# Side-chain substitutions in a minibinder against orotate phosphoribosyltransferase

A methionine on one of the target's strands lay against several helices of the starting binder, beside a largely nonpolar patch with charged residues around it. The target was orotate phosphoribosyltransferase from an unclassified Bacteroidota bacterium, possibly just one domain of it, and the binder was a helical protein of 84 residues. All structures and binding effects here were computed, not measured in a laboratory.

Target sequence: MKTFESKLIVIAKSKQEIFTFLSDFRNFEKLMPKEVSKWSAQEGSCSFTISNMAELNMKFGDCVEFSNINIISSGRNPFNYNLKLNIIEIDSNSSQFSAIFEADLNPMIAMMASRPLTNFVDTLGDKLQEVLS

Starting binder: DEEELELELLAFIIIFMPEDEKELRKEIRKILESLEANSAMMETGMAMVLKLRKQNLPRFEQFVDVFEEEYEEVKKELEKKKKQ

This is the structural model for those sequences.
Amino acid sequence: MKTFESKLIVIAKSKQEIFTFLSDFRNFEKLMPKEVSKWSAQEGSCSFTISNMAELNMKFGDCVEFSNINIISSGRNPFNYNLKLNIIEIDSNSSQFSAIFEADLNPMIAMMASRPLTNFVDTLGDKLQEVLS
Amino acid sequence: DEEELELELLAFIIIFMPEDEKELRKEIRKILESLEANSAMMETGMAMVLKLRKQNLPRFEQFVDVFEEEYEEVKKELEKKKKQ
Repeated sequence: MKTFESKLIVIAKSKQEIFTFLSDFRNFEKLMPKEVSKWSAQEGSCSFTISNMAELNMKFGDCVEFSNINIISSGRNPFNYNLKLNIIEIDSNSSQFSAIFEADLNPMIAMMASRPLTNFVDTLGDKLQEVLS
Repeated sequence: DEEELELELLAFIIIFMPEDEKELRKEIRKILESLEANSAMMETGMAMVLKLRKQNLPRFEQFVDVFEEEYEEVKKELEKKKKQ
């Protein structure tokens, strides 16, 4: 698996506020780029389409309450992946956030994907900060 | 279908690339330069990208055109290096 890590950011919210927001796929939709459409959220799972071409399906995996959220590919997907969201409390009103995207990619795709997928995970954090502000 | 899944994967990656043509070209050139040491990998990448042209989707048309242009430039540069 290849790994793509976000920068660390500070969000002016408690770890509980961030975790509660991210644990609901209806909220998670707000963090996705404009090319994402046909978002469908169930309890603990979601599906969506990218540019009317790619279909992705994912669910919550193992989580550590207020600290870590693991999102994993589930069902039909073009590739296997997971997204690990990390929340570290700074104080009662602020937290550090970072994200790690892991994916099974062939070597050629992995080389093409390095900067785009790092940008993806950085953007998740930036959007989260914006939406929660 | 494995080809369909590969195109879906490529589509997923492309939406996170720059939309500005100048920035897109810079990113694509970096990709091709990282692939150039392995000509088979570079050719496989170009072949996969060309399959997107058949999808006739505007979002990907720019990517495919720029990728093809930079691919041909990198090939020309490699041919010059072999003659030196």

Each design made one substitution in the parent, meaning the best binder up to that point. Headings name binder residues.

## Ala11 to Asp

Ala11 to Asp sent predicted binding sharply downward. Both side chains, in the binder's first helix, lay against target Met53, but aspartate probably paid a price for holding a charge beside that nonpolar residue. Binder Phe12 also lost contact with target Leu56 and Phe101.

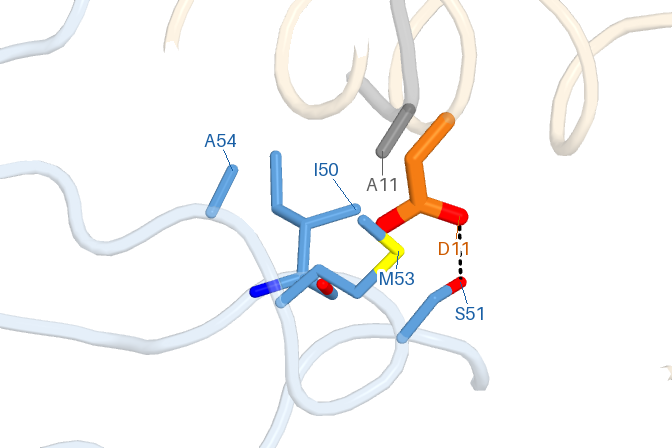
Ala11 (gray) to Asp (orange), with target Ile50, Ser51, Met53 and Ala54 in blue. The close-ups each come from a single predicted structure, whose polar contacts are dashed; the discussion ignores those that don't recur across predictions.

## Phe12 to Val

In the modelled complex, Phe12 to Val reduced affinity. The ring had reached from the first helix to target Ile50, Leu56, Phe79, Phe101 and Leu117. Valine reached only Ile50, presumably leaving this hydrophobic pocket underfilled.

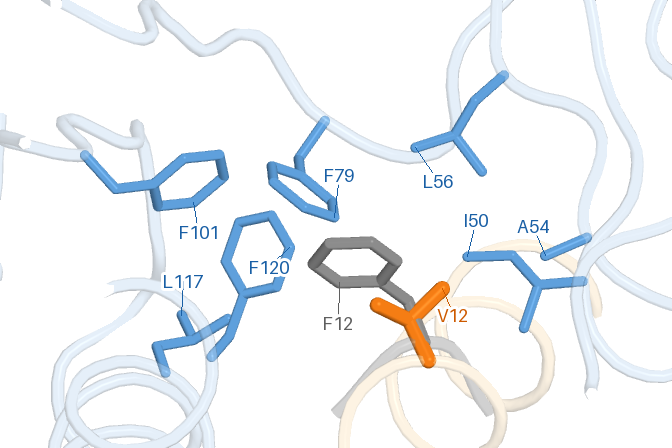
Phe12 to Val, with target Ile50, Leu56, Phe79, Phe101 and Leu117.

## Leu5 to Thr

As far as predicted binding went, Leu5 to Thr was detrimental. This position, early in the first helix, still touched target Pro78, though the smaller, polar threonine may have covered it less well. The salt bridge from binder Glu8 to target Arg76 disappeared.

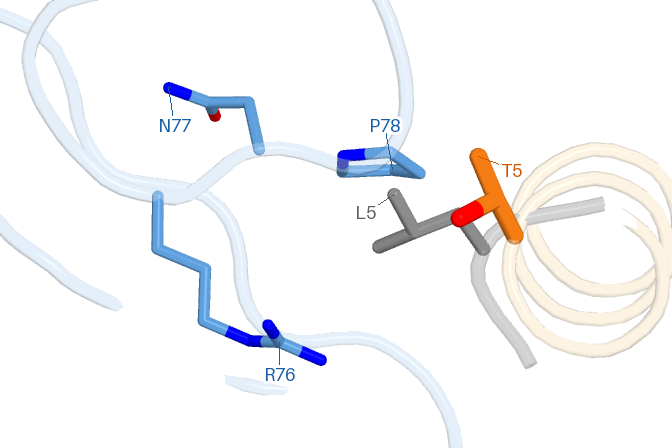
Leu5 to Thr, with target Arg76, Asn77 and Pro78.

## Leu5 to Phe

The Leu5 to Phe variant was predicted to bind about as well as the parent, and was not kept. The ring retained target Pro78 and added contact with Arg76. Together with the threonine result, this suggested that a sizeable nonpolar side chain was enough here.

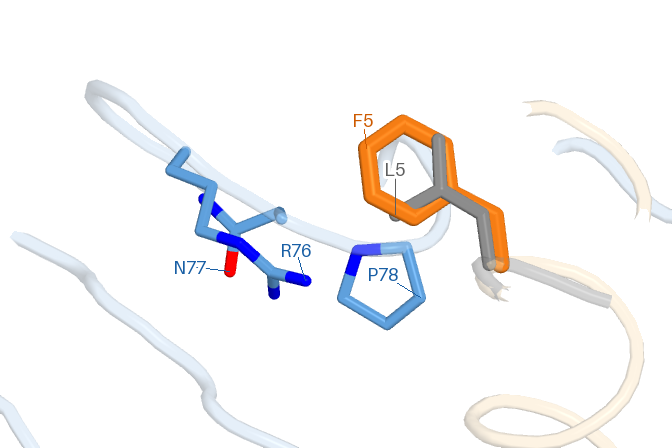
Leu5 to Phe, with target Arg76, Asn77 and Pro78.

## Ile13 to Leu

Ile13 to Leu seemed to help predicted binding, and this design became the parent. From the first helix, isoleucine had touched Ala113 and Pro116 on a target helix, and leucine also reached Leu117. Branching farther from the backbone may have improved the fit, and leucine generally suits helices better.

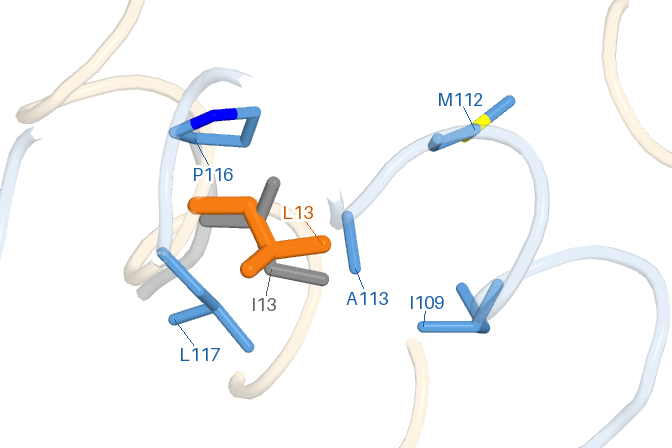
Ile13 to Leu, with target Ala113, Pro116 and Leu117.

## Glu8 to Lys

With Glu8 to Lys, computed affinity fell steeply. This first-helix glutamate had formed a salt bridge with target Arg76, hydrogen-bonded to the backbone of target Glu55, and rested on Ala54 and Pro78. Lysine kept only the Ala54 contact. Its positive charge was probably ill suited to a site that complemented a carboxylate.

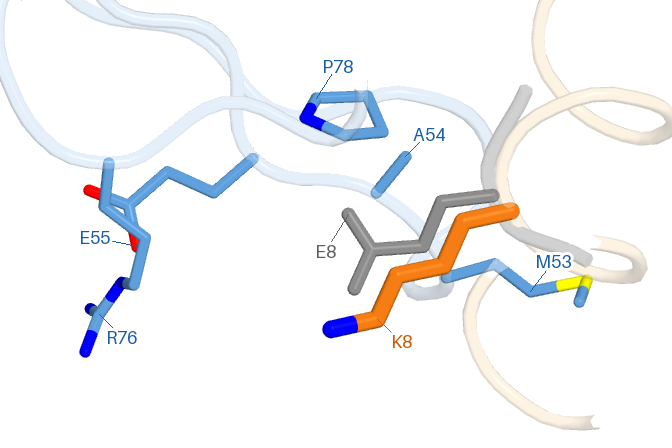
Glu8 to Lys, with target Ala54, Glu55, Arg76 and Pro78.

## Phe12 to Met

Phe12 to Met was an affinity-reducing substitution in the prediction. Methionine held target Ile50, Leu56 and Phe79 but missed Leu117 and Phe120, which the parent's ring touched. Binder Glu8 also lost its hydrogen bond and salt bridge. As with valine, nonpolar character apparently could not replace the ring's breadth.

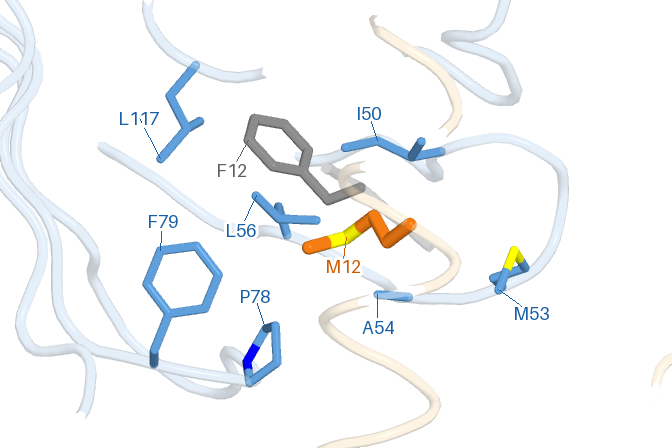
Phe12 to Met, with target Ile50, Leu56, Phe79 and Leu117.

## Phe16 to Val

For computed binding, Phe16 to Val was highly detrimental. At the end of the first helix, phenylalanine had contacted target Pro33, Pro116 and Phe120, while its backbone hydrogen-bonded to Asn119. Valine lost Pro33 and the hydrogen bond, and was likely too short to span the target's loop and helix.

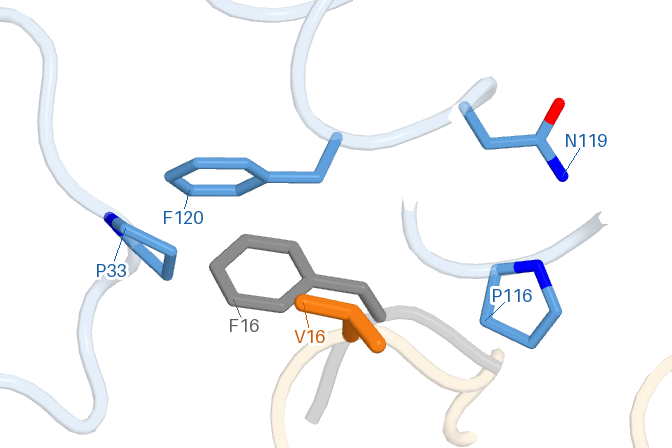
Phe16 to Val, with target Pro33, Pro116, Asn119 and Phe120.

## Pro18 to Tyr

The Pro18 to Tyr variant behaved as a badly compromised binder in the prediction. In the loop after the first helix, proline's packing against target Arg115 gave way to a hydrogen bond. Binder Met48 and Phe67 lost target Met108 and Met112, respectively, so proline's rigidity may have helped position the rest of the binder.

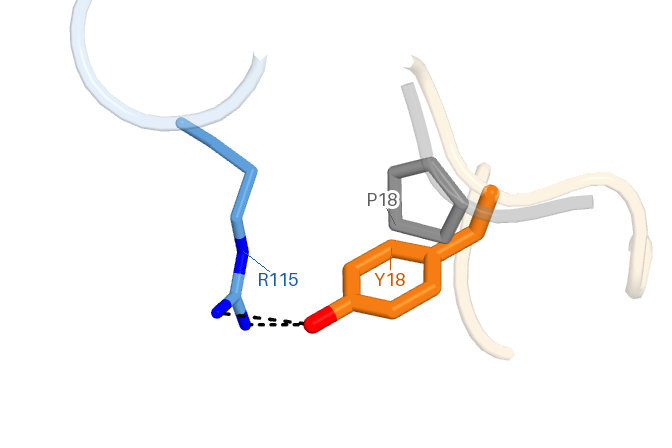
Pro18 to Tyr, with target Arg115.

## Leu57 to Pro

Leu57 to Pro seemed to do nothing for predicted binding, and the parent stayed. Both residues, in the loop before the fourth helix, only grazed target Ser51. Binder Met41 lost contact with target Pro107 at no evident cost.

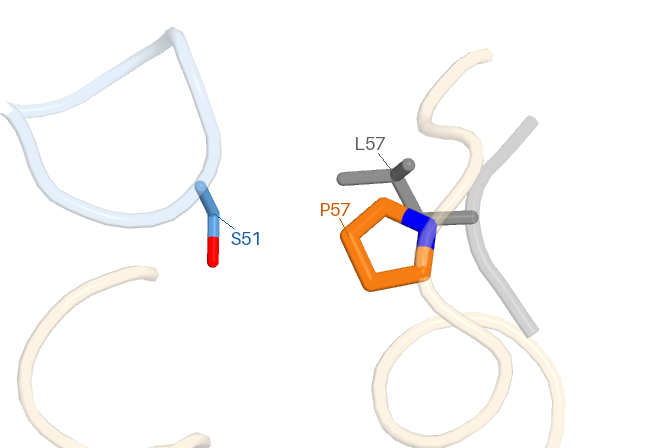
Leu57 to Pro, with target Ser51.

## Gly45 to Ser

Gly45 to Ser moved predicted binding upward and was carried forward alongside Leu13. Glycine, in the third helix, had scarcely reached target Met108, whereas serine sat against it. The small side chain plausibly filled a gap, and replacing glycine may also have steadied the helix.

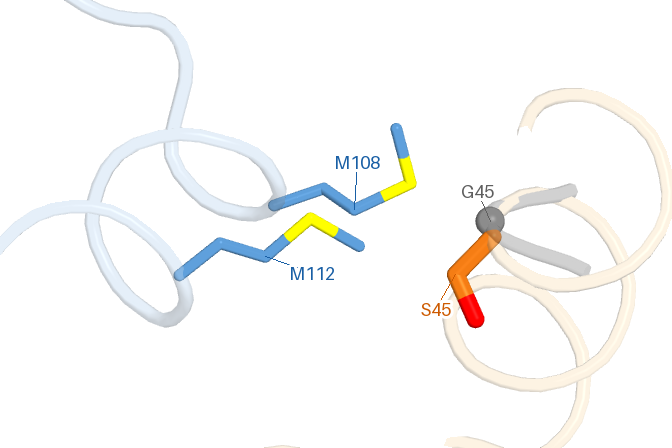
Gly45 to Ser, with target Met108 and Met112.

## Met17 to Gln

In the computed complex, Met17 to Gln lowered affinity. Both residues touched target Pro116 from the loop after the first helix, but a polar amide was probably a poorer partner for the proline ring. Binder Phe12 also lost target Phe120.

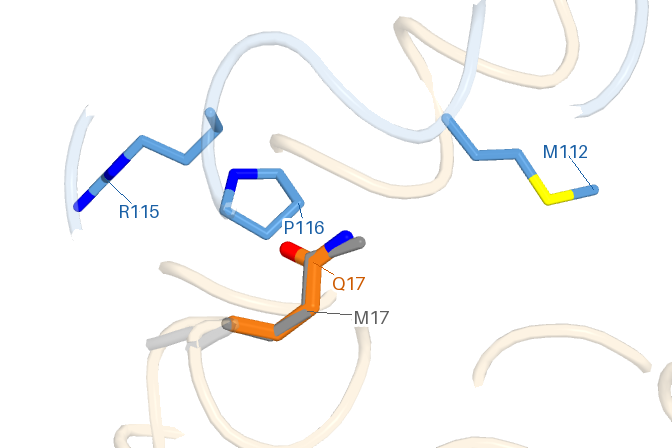
Met17 to Gln, with target Met112, Arg115 and Pro116.

## Met17 to Phe

Where predicted binding was concerned, Met17 to Phe was unfavorable. The ring kept target Pro116, but binder Leu13 lost that contact and binder Phe12 lost target Phe120. Taken with glutamine, this suggested that the position needed methionine's flexibility as well as its nonpolar surface.

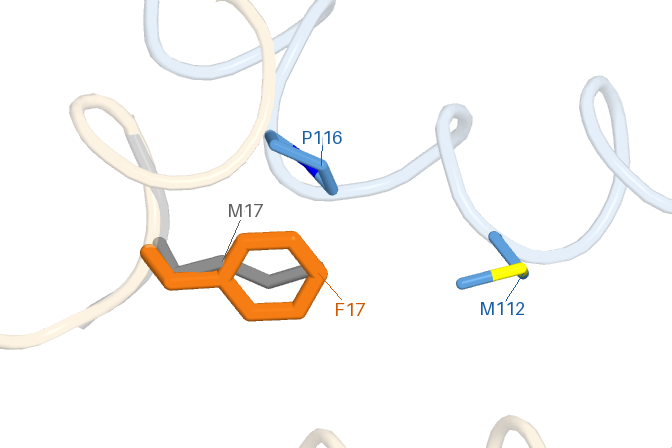
Met17 to Phe, with target Met112 and Pro116.

## Leu7 to Arg

The Leu7 to Arg variant was modelled as a weaker binder than the parent. Either side chain merely brushed target Met53 from the first helix, so direct contacts did not explain the result. Elsewhere, binder Glu4 gained a salt bridge to target Arg76, while binder Glu6 lost its hydrogen bond to target Asn106.

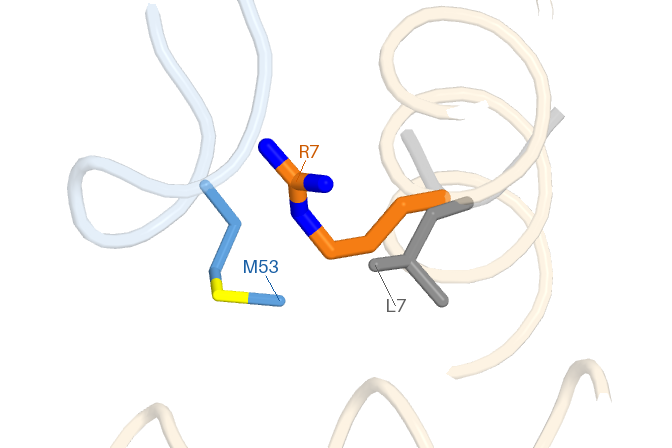
Leu7 to Arg, with target Met53.

## Leu57 to Ala

Leu57 to Ala appeared to hurt computed binding. Alanine gave up the loop's faint contact with target Ser51, which seemed too little to explain the drop. Since proline had been tolerated, leucine and proline may each have supported the loop in a way alanine could not.

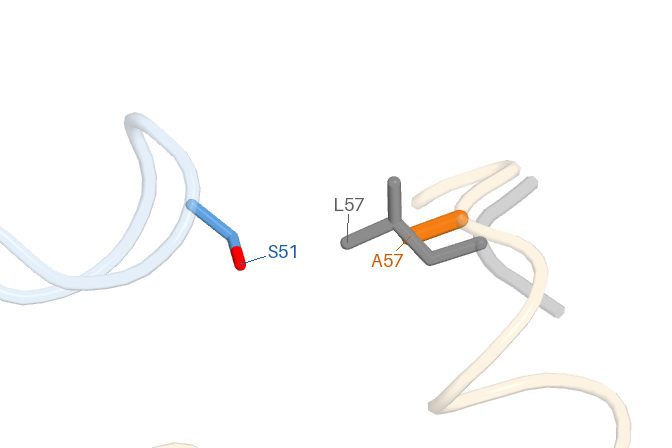
Leu57 to Ala, with target Ser51.

## Leu13 to Phe

Leu13 to Phe drove predicted binding far down. The ring kept target Ala113, Pro116 and Leu117 and added Ile109, while binder Leu9 lost target Ile109 and Leu105. A space that suited leucine better than isoleucine was probably too tight for an aromatic ring.

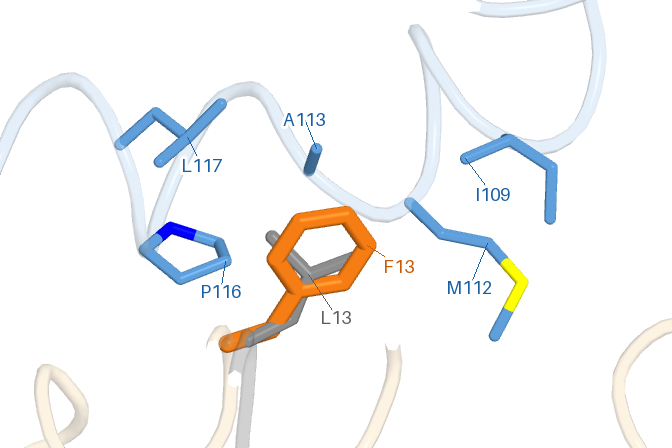
Leu13 to Phe, with target Ile109, Ala113, Pro116 and Leu117.

## Gln55 to Val

In complex with the target, the Gln55 to Val variant had lower predicted affinity. Both residues met target Met53 from the third helix, leaving no clear explanation in the direct contact. Valine's weaker preference for helices may have contributed.

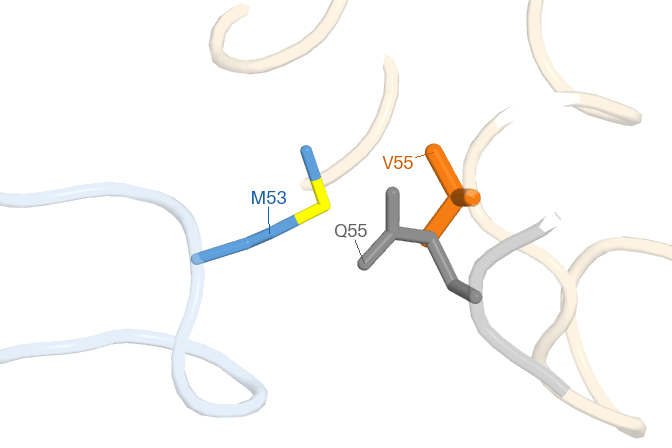
Gln55 to Val, with target Met53.

## Ile15 to Tyr

For modelled binding, Ile15 to Tyr was severely detrimental. Isoleucine, late in the first helix, had lain against target Glu35 and Ile50, and tyrosine added Pro33. However, binder Arg59 lost its salt bridge to target Glu35 and binder Leu52 left target Met53, suggesting that the bulky ring disturbed nearby interactions.

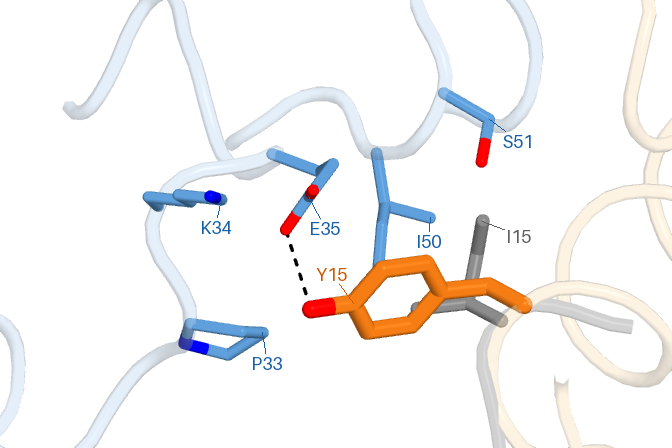
Ile15 to Tyr, with target Pro33, Glu35 and Ile50.

## Leu9 to Ala

The Leu9 to Ala variant behaved as an improved binder in the prediction and became the parent. From the first helix, alanine still touched target Phe79 and Ile109 but no longer Leu105, and binder Leu13 gained target Met112. Removing bulk may have let the helix settle more comfortably.

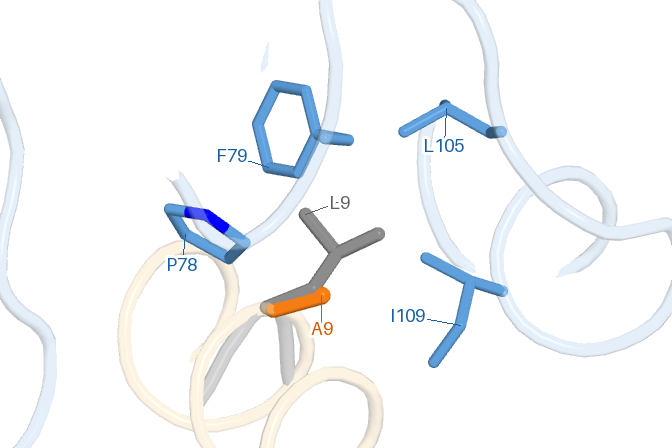
Leu9 to Ala, with target Pro78, Phe79, Leu105 and Ile109.

## What the target wants from a binder

The best design combined Ile13 to Leu, Gly45 to Ser and Leu9 to Ala. It was predicted to bind far better than the starting binder, with a confidently modelled interface.

Final binder: DEEELELEALAFLIIFMPEDEKELRKEIRKILESLEANSAMMETSMAMVLKLRKQNLPRFEQFVDVFEEEYEEVKKELEKKKKQ

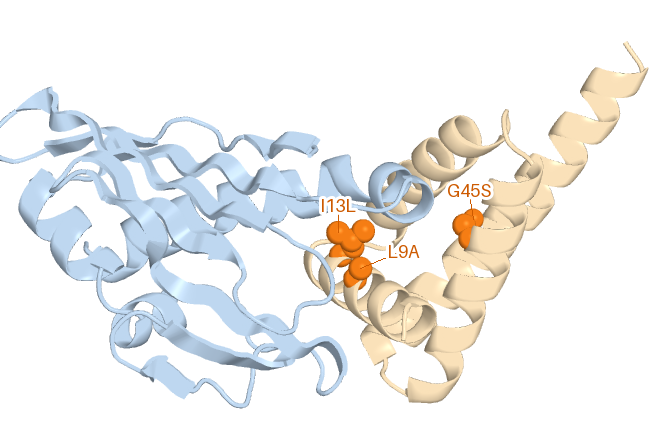
The final complex, with the target in pale blue, the binder in pale orange and the side chains that differ from the start as orange spheres.

The predictions favored an interface carried by the binder's first helix. Phenylalanine was preferred at position 12, in the pocket around target Ile50, Leu56 and Phe79, and at position 16, between target Pro33 and Phe120. Binder Glu8 supplied the negative partner for target Arg76 and a hydrogen bond to the target backbone.

Around these anchors, the predictions favored closely matched sizes on the binder: alanine at 9 and 11, leucine at 13, isoleucine at 15, and serine at 45 against target Met108. Position 5 accepted leucine or phenylalanine over target Pro78. Binder Met17 and Pro18, facing target Pro116 and Arg115, were best left alone, as was binder Gln55, while position 57 accepted leucine or proline.

The substitutions to avoid, by these predictions, were smaller side chains at 12 and 16, a positive charge at 8, charges near target Met53 at 7 or 11, and aromatic rings at 13, 15, 17 or 18. Touching more of the target did not by itself improve predicted binding.